Antibody Fv variants against a bacterial IS200/IS605 family transposase

The target is an IS200/IS605 family transposase: MGKHYRKSSHSVFSIEVHIVWITKYRYKVLKGDVAIRTRDMIRRICTEENAEILSGVVSDDHVHILVSIDPSTSISKLVQYLKGKSSRKLQQDFPHLKKRYWGQHLWARGYFAVSTGNVSSKMIEEYIAHHFEEEDQGGDLFRIE

The starting Fv, numbered sequentially along each chain, is: VH: QVQLQESGPGLVKPSETLSLTCTVSGFSVSDYWWHWVRQAPGKGLEWLGVIYTSGRTRYNTPFTSRLTISVDTSKNQFSLKLSSVTAADTAVYYCARYDPFSFDHWGQGTLVTVSS VL: EIVLTQSPDFQSVTPKEKVTITCRASQGVIFLLHWYQQKPDQSPKLLIKHASTLESGIPSRFSGSGSGTDFTLTINSLEAEDAATYYCQQQFTYLSTFGQGTKLEIK

Backbone model:
Amino acid sequence: MGKHYRKSSHSVFSIEVHIVWITKYRYKVLKGDVAIRTRDMIRRICTEENAEILSGVVSDDHVHILVSIDPSTSISKLVQYLKGKSSRKLQQDFPHLKKRYWGQHLWARGYFAVSTGNVSSKMIEEYIAHHFEEEDQGGDLFRIE
Amino acid sequence: QVQLQESGPGLVKPSETLSLTCTVSGFSVSDYWWHWVRQAPGKGLEWLGVIYTSGRTRYNTPFTSRLTISVDTSKNQFSLKLSSVTAADTAVYYCARYDPFSFDHWGQGTLVTVSS
Amino acid sequence: EIVLTQSPDFQSVTPKEKVTITCRASQGVIFLLHWYQQKPDQSPKLLIKHASTLESGIPSRFSGSGSGTDFTLTINSLEAEDAATYYCQQQFTYLSTFGQGTKLEIK
Repeated sequence: MGKHYRKSSHSVFSIEVHIVWITKYRYKVLKGDVAIRTRDMIRRICTEENAEILSGVVSDDHVHILVSIDPSTSISKLVQYLKGKSSRKLQQDFPHLKKRYWGQHLWARGYFAVSTGNVSSKMIEEYIAHHFEEEDQGGDLFRIE
Repeated sequence: QVQLQESGPGLVKPSETLSLTCTVSGFSVSDYWWHWVRQAPGKGLEWLGVIYTSGRTRYNTPFTSRLTISVDTSKNQFSLKLSSVTAADTAVYYCARYDPFSFDHWGQGTLVTVSS
Repeated sequence: EIVLTQSPDFQSVTPKEKVTITCRASQGVIFLLHWYQQKPDQSPKLLIKHASTLESGIPSRFSGSGSGTDFTLTINSLEAEDAATYYCQQQFTYLSTFGQGTKLEIK
């Protein structure tokens, strides 16, 4: 398991978090130019929020990133920016998305987050598979600490 | 269009410091993450470390005490210094650009030989 | 550390044949796994990213599959120019690691 060990609190201090979120209705819309624009927006927003992307993927219907963040950074706030700004901009730049989603949110409610020290690939794979079954009807924000 | 070019001495004496520079063309060194990877003769690829746009570095475990990666924005370059080298550090050294989702650009590589 | 073990280490192959190379991770990496081609005296070249996405400009005879711990690179109709060493790489953590490589030779 790859992980970062933190020195004392007076030195460079960050935590590494896997974050996953999915498209509303699991539509496979993150293809081609949409995927490219999504990656660019994720990079820009993370830079603005002082979050460093260490690795990631934009799949057809979900996004998975590994980010290094300052302990003072709210993960929920970062995800709100990532999802909110990208939903707006992608629908502006790609009218077929705006039409498909009726100008509403591109992303399903909620996200999965877990620190590198507590993550397994099975947890992430199960979230991706299981959240599709929940399809936004429950409205719950899913988060693991 | 986008080019990465390694440069530095091809021969370094044991116990001395190996120093390499990667010159970046086509984009700003300040906008991307930069990696060093090496390959000993006849062997596989070994990741050494990365420098992020923040200036923070992360190094592969065996190199944490010997490796320094830095950026010179005025020259659009980033650099590697590996101290206390031995013959085991003889390798082709590659610089690479990291797009957040994969290594999309590599330099052509430079052989560094550690020998008396 | 996540260890990637490729199989085979070496394979001599005939043009037009289908070639399969495997990469096994010591722990799951989802699909944060990439494939590179390296020809003699050249730098590595990205072929496939995230297990199955073909990089732009790479011939369609190359494909990738798998998730979790078991991944496969397939060359459906080998051409002479495909003689090279192939590496898998994981990015599930910042501590990126590579497989040991698989060398393909023609004949």

Every structure and effect reported here rests on a computed prediction of the interface, not on measurement.

Assuming the binder acquires VH Arg58Ala/Pro100Ala and VL Tyr94Arg, the complex is predicted to be less stable than with the parent, here the starting Fv. In the parent, VH Arg58 in CDR-H2 forms a salt bridge with target Glu16, VH Pro100 in CDR-H3 rests against target Arg43 and Ile53, and VL Tyr94 in CDR-L3 only grazes the target. The mutant cannot be placed reliably, so its contacts are unknown, and the loss cannot be assigned to any one replacement. The parent is retained.

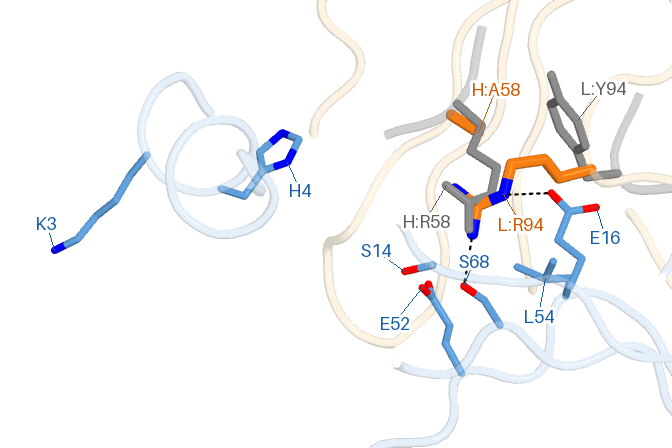
VL Tyr94Arg and VH Arg58Ala near target Ser14, Glu16 and Leu54, with old side chains gray, new ones orange and target residues blue. Dashes in these pictures mark polar contacts in a single prediction; only those that persist from model to model count as bonds in the text.

What VH Arg58Ala alone does to predicted binding is leave it about as it is. The salt bridge to target Glu16 disappears, the binder shifts, and the alanine settles against target Phe13. The salt bridge thus appears dispensable, or the shifted pose makes up for it. This suggests that the previous loss involves at least one of the other two replacements. The parent keeps its arginine.

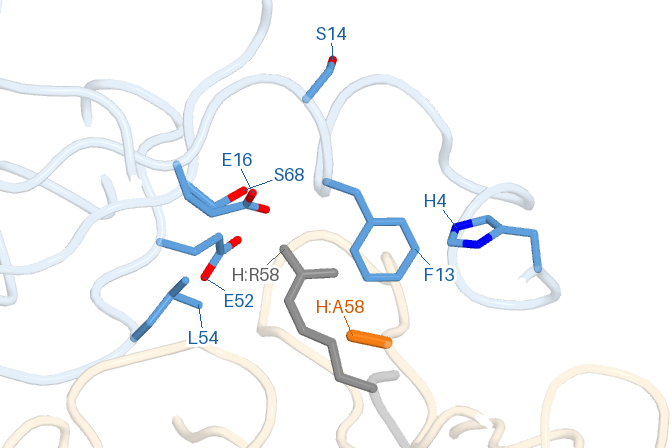
VH Arg58Ala with target Phe13, Ser14, Glu16 and Ser68.

Under VH Ser54Tyr and VL Thr93Phe/Tyr94Glu, the computed affinity moves downward. VH Ser54 in CDR-H2 hydrogen bonds to target Glu52 in the parent. In CDR-L3, VL Thr93 brushes target Leu66, and VL Tyr94 brushes target Glu16, Leu54 and Leu66. No dependable pose emerges for the mutant. Two added rings may crowd the interface, and a glutamate near target Glu16 may be repelled, but these effects are not separated. None of the replacements is kept.

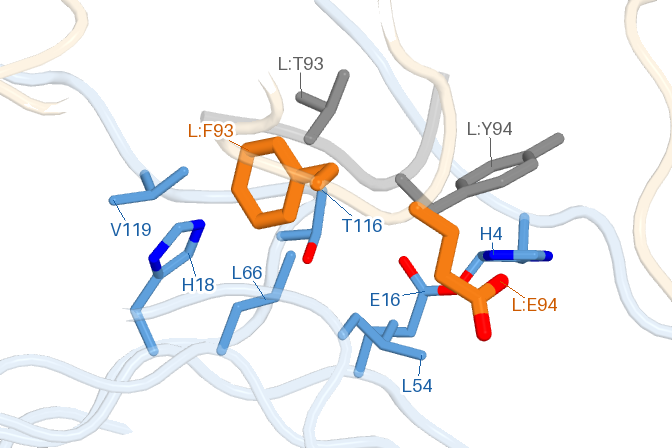
VL Thr93Phe/Tyr94Glu laid onto the parent's pose, near target Glu16, His18, Leu54 and Leu66.

VL Phe92Val leaves the Fv a weaker binder in the prediction. This CDR-L3 phenylalanine lies against target His18, Val119, Ser121 and Ile124, spanning a strand and a helix. Valine is also hydrophobic but is probably too short to cover that patch, although the mutant's position is too uncertain to show it. The phenylalanine stays.

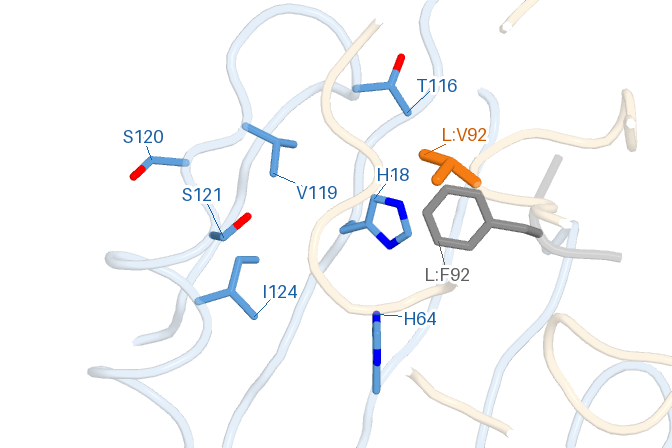
VL Phe92Val with target His18, Val119, Ser121 and Ile124.

With VH Pro100Gln, the binder is expected to bind less tightly. Besides touching target Arg43 and Ile53, the parent's proline makes a main-chain hydrogen bond with the backbone of target Gly56. The mutant has no well-defined placement. A flexible, polar glutamine plausibly gives up both the compact nonpolar contact and the restraint that proline puts on CDR-H3. The parent is unchanged.

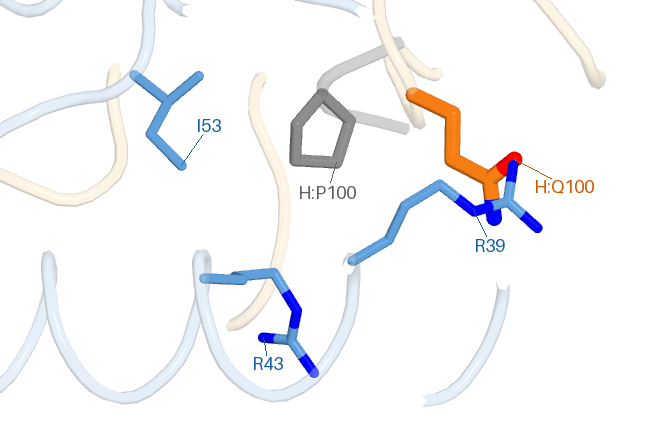
VH Pro100Gln laid onto the parent's pose, beside target Arg39, Arg43 and Ile53.

The binder bearing VH Arg58Gly/Pro100Ala and VL Phe92Val is predicted to stick to the target worse than the parent. It gives up the arginine that pairs with target Glu16, the proline against target Arg43 and Ile53, and the ring over target His18. Its own contacts cannot be read with confidence. VL Phe92Val is unfavorable by itself and could account for the result, so little follows about the VH replacements. The mutant is set aside.

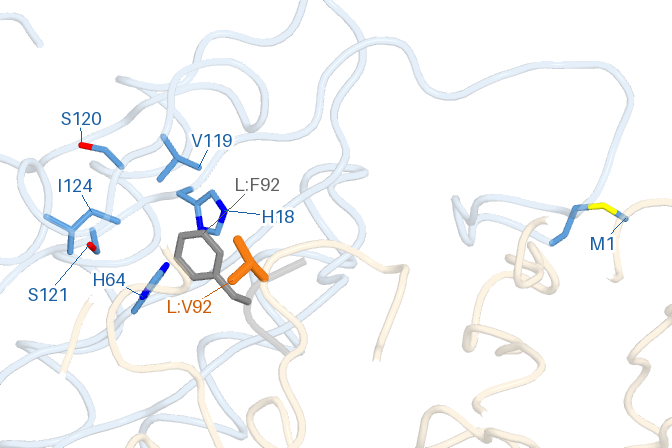
The VL Phe92Val site of this mutant, with target His18, Val119, Ser121 and Ile124.

If the binder acquires VH Phe101Asp, the modelled complex becomes less stable. In the parent, this CDR-H3 ring lies against target Arg39 on a helix and target Gly56, Val57 and Val58 on a strand. The prediction does not settle on a pose for the mutant. Aspartate probably covers too little of this surface and is costly to bury, even with an arginine nearby. The phenylalanine is retained.

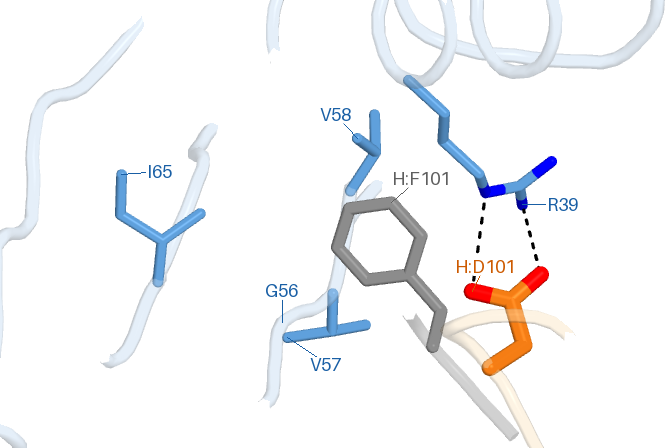
VH Phe101Asp with target Arg39, Gly56, Val57 and Val58.

What VH Phe101Asp and VL Lys49Trp/His50Tyr do to predicted binding is weaken it. VL Lys49 is a framework residue with no consistent target contact, whereas VL His50 in CDR-L2 hydrogen bonds to the backbone of target Gly56 and leans on target Val57. The mutant's pose is again uncertain. The two new aromatic side chains do not rescue VH Phe101Asp, and their individual effects remain unknown. The parent stands.

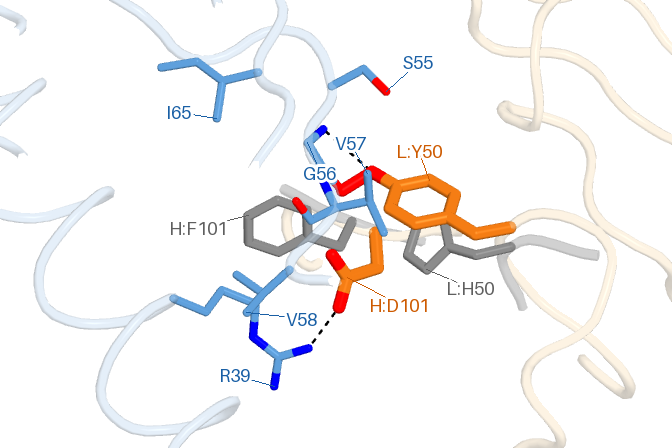
VH Phe101Asp and VL His50Tyr with target Arg39, Gly56, Val57 and Val58.

Under VL Gln91Asn, the predicted affinity falls. The parent's CDR-L3 glutamine hydrogen bonds to target Ser55 through its own backbone, which asparagine could also do. The mutant yields no trustworthy pose, and the contacts do not explain the loss. The replacement is dropped.

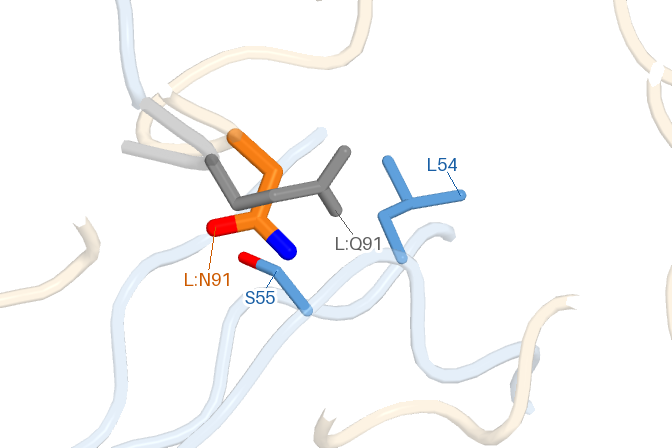
VL Gln91Asn beside target Leu54 and Ser55.

VH Asp31Gln with VL Leu32Tyr/His50Arg leaves the Fv a weaker predicted binder. VH Asp31 in CDR-H1 scarcely reaches target Arg43, but VL Leu32 in CDR-L1 and VL His50 both sit directly on target Gly56 and Val57. Larger side chains may not fit so close to the strand, and the histidine's hydrogen bond may be lost. With three replacements and no reliable pose, this remains a guess. The parent is kept.

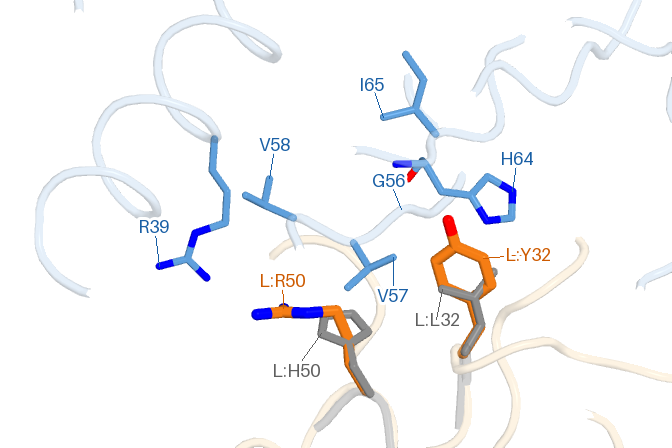
VL Leu32Tyr/His50Arg laid onto the parent's pose, near target Gly56, Val57 and Val58.

With VL Tyr94Ser, the binder is expected to bind more tightly. Where the tyrosine only skims target Glu16, Leu54 and Leu66, the serine hydrogen bonds to Glu16 and fits against Leu54. The gain comes although VH Arg56 loses its hydrogen bonds to target Ser14 and Ser68. A hydroxyl close to the backbone seems better placed for this carboxylate than one at the end of a ring. Arginine and glutamate appear here only alongside other replacements, so they offer no clean comparison. This mutant becomes the parent.

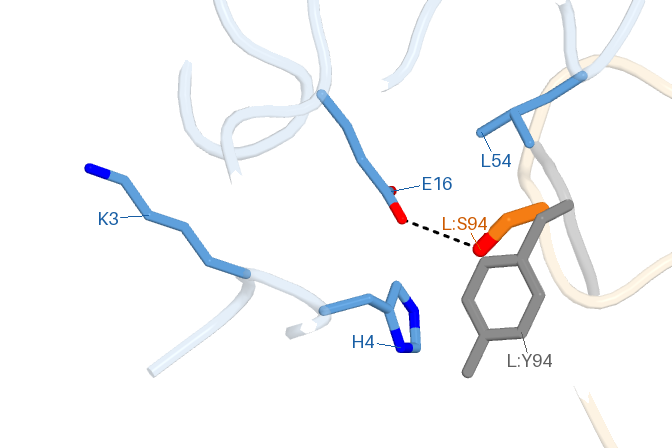
VL Tyr94Ser with target Lys3, His4, Glu16 and Leu54.

The binder bearing VL Gln91Ala is predicted to stick about as well as the new parent. Alanine preserves the backbone hydrogen bond to target Ser55, and VH Arg58 gains a hydrogen bond to target Ser68. The glutamine side chain therefore seems to add little. Shortening alone is unlikely to explain the asparagine result, which may reflect that residue's own geometry or the earlier parent. The alanine is not carried forward.

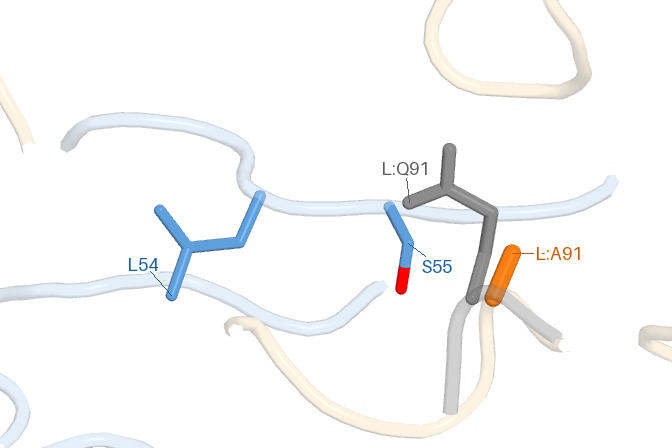
VL Gln91Ala beside target Leu54 and Ser55.

Assuming the binder acquires VL Phe31Asn, the complex is predicted to be far more stable. This CDR-L1 phenylalanine touches target Val57 and His62 in the starting Fv but has no persistent contact in the current parent. The asparagine makes only glancing contact with target Val57 and Ser59. A small polar residue may suit the rim of the interface better than an unengaged ring, but the contacts do not explain so large a gain. The mutant becomes the parent.

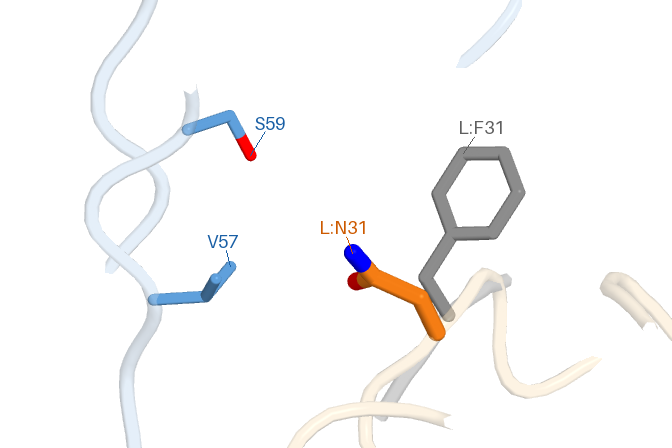
VL Phe31Asn beside target Val57 and Ser59.

What VH Asp31Tyr/Tyr52Leu/Tyr98Asn does to computed binding is strengthen it. VH Tyr31 brushes target Arg43, where the parent's aspartate has no steady partner. VH Leu52 in CDR-H2 keeps the tyrosine's contact with target Glu52 but not with target Leu54. VH Asn98 in CDR-H3 still hydrogen bonds to the backbone of target Leu54, while giving up the ring's packing there and a bond to the backbone of target Ser55. Elsewhere, VH Trp33 gains contact with target Arg43 and a hydrogen bond to target Glu52, which the backbone of VH Thr53 now also binds. The two smaller side chains may let their neighbors approach the target, though no single replacement can be credited. All three are carried forward.

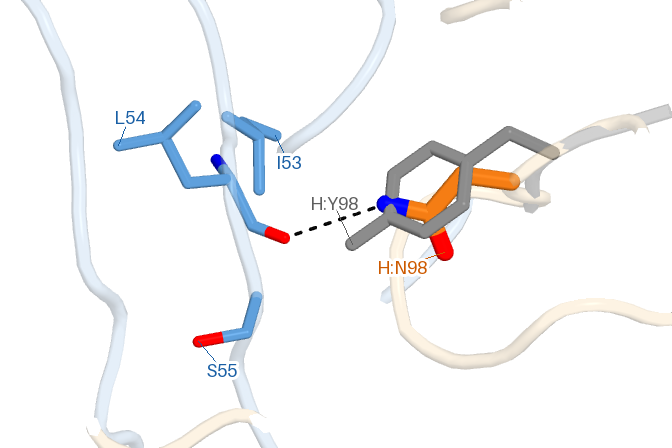
VH Tyr98Asn with target Ile53, Leu54 and Ser55.

Under VH Trp33Asn and VL Gln91Thr/Phe92Tyr, the predicted affinity moves upward. In CDR-H1, VH Asn33 trades the tryptophan's contacts with target Arg43, Glu52 and Ile53 for a hydrogen bond to the Ile53 backbone. VL Thr91 keeps the main-chain bond to target Ser55, without the glutamine's packing. VL Tyr92 retains the backbone bond to target His18 and the ring contacts with target His18 and Ser121. It no longer lies against target Val119 and Ile124, but adds a hydrogen bond to the Ser121 backbone.

Around these sites, VH Leu52 now reaches target Leu54, VH Arg56 forms a salt bridge with target Glu52, and the backbone of VH Asp99 bonds to target Arg43. VH Pro100 loses contact with target Arg39, and VH Phe101 with target Ile53 and Ser55. The new polar bonds plausibly outweigh the lost packing, but the gain belongs to the three replacements together, and all are kept.

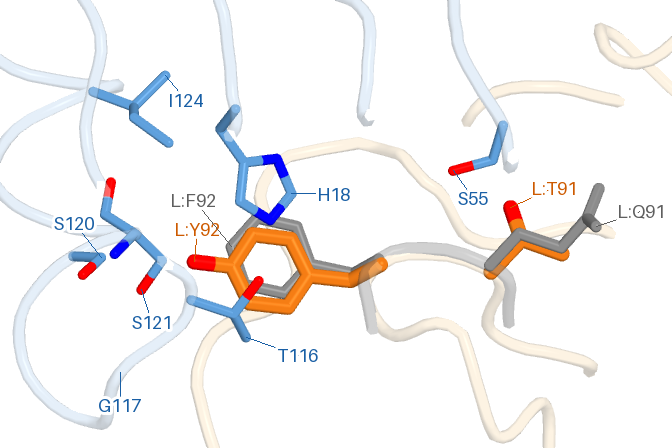
VL Gln91Thr/Phe92Tyr with target His18, Ser55, Ser121 and Ile124.

This mutant is the best of the series and is predicted to bind far better than the starting Fv. It carries VH Asp31Tyr/Trp33Asn/Tyr52Leu/Tyr98Asn and VL Phe31Asn/Gln91Thr/Phe92Tyr/Tyr94Ser, and its interface is modelled with confidence.

Its sequence is: VH: QVQLQESGPGLVKPSETLSLTCTVSGFSVSYYNWHWVRQAPGKGLEWLGVILTSGRTRYNTPFTSRLTISVDTSKNQFSLKLSSVTAADTAVYYCARNDPFSFDHWGQGTLVTVSS VL: EIVLTQSPDFQSVTPKEKVTITCRASQGVINLLHWYQQKPDQSPKLLIKHASTLESGIPSRFSGSGSGTDFTLTINSLEAEDAATYYCQQTYTSLSTFGQGTKLEIK

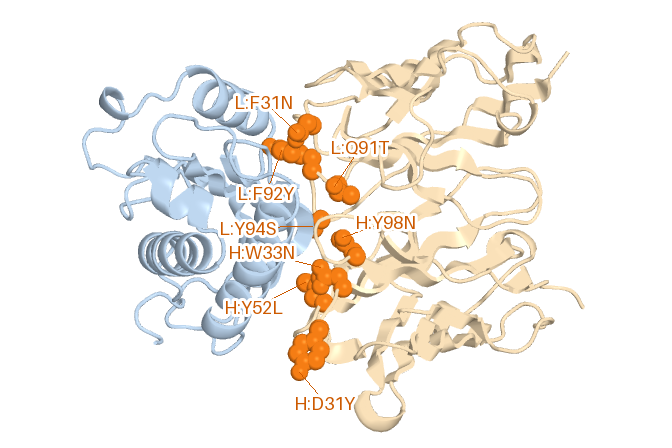
The whole final complex, with the target pale blue, the binder pale orange and side chains that differ from the start as orange spheres.

The predictions favor a binder that follows the target strand from Glu52 to Val58 and hydrogen bonds to its backbone. Compact polar side chains do this at VH Asn33, VH Asn98 and VL His50, which meet target Ile53, Leu54 and Gly56 respectively. Nonpolar packing accompanies these bonds, with a rigid proline at VH 100 and an aromatic ring at VH 101 between the strand and the neighboring helix, and leucines at VH 52 and VL 32. VL 92 favors an aromatic ring across target His18 and Ser121, with VL Ile30 on the helix alongside.

The target's acidic residues are met by small hydroxyls and arginines: VH Ser54 and Arg56 at target Glu52, and VL Ser94 and VH Arg58 at target Glu16, although that last arginine is replaceable in the starting Fv. At the rim, VL 31 strongly favors asparagine over phenylalanine. VL 91 binds through its backbone and accommodates glutamine, alanine or threonine.

The predictions argue against valine at VL 92, glutamine at VH 100, aspartate at VH 101 and asparagine at VL 91. Added bulk at VH 54, VL 32, VL 50 or VL 93, and a charge at VL 94, are also suspect, but that evidence comes only from combined replacements.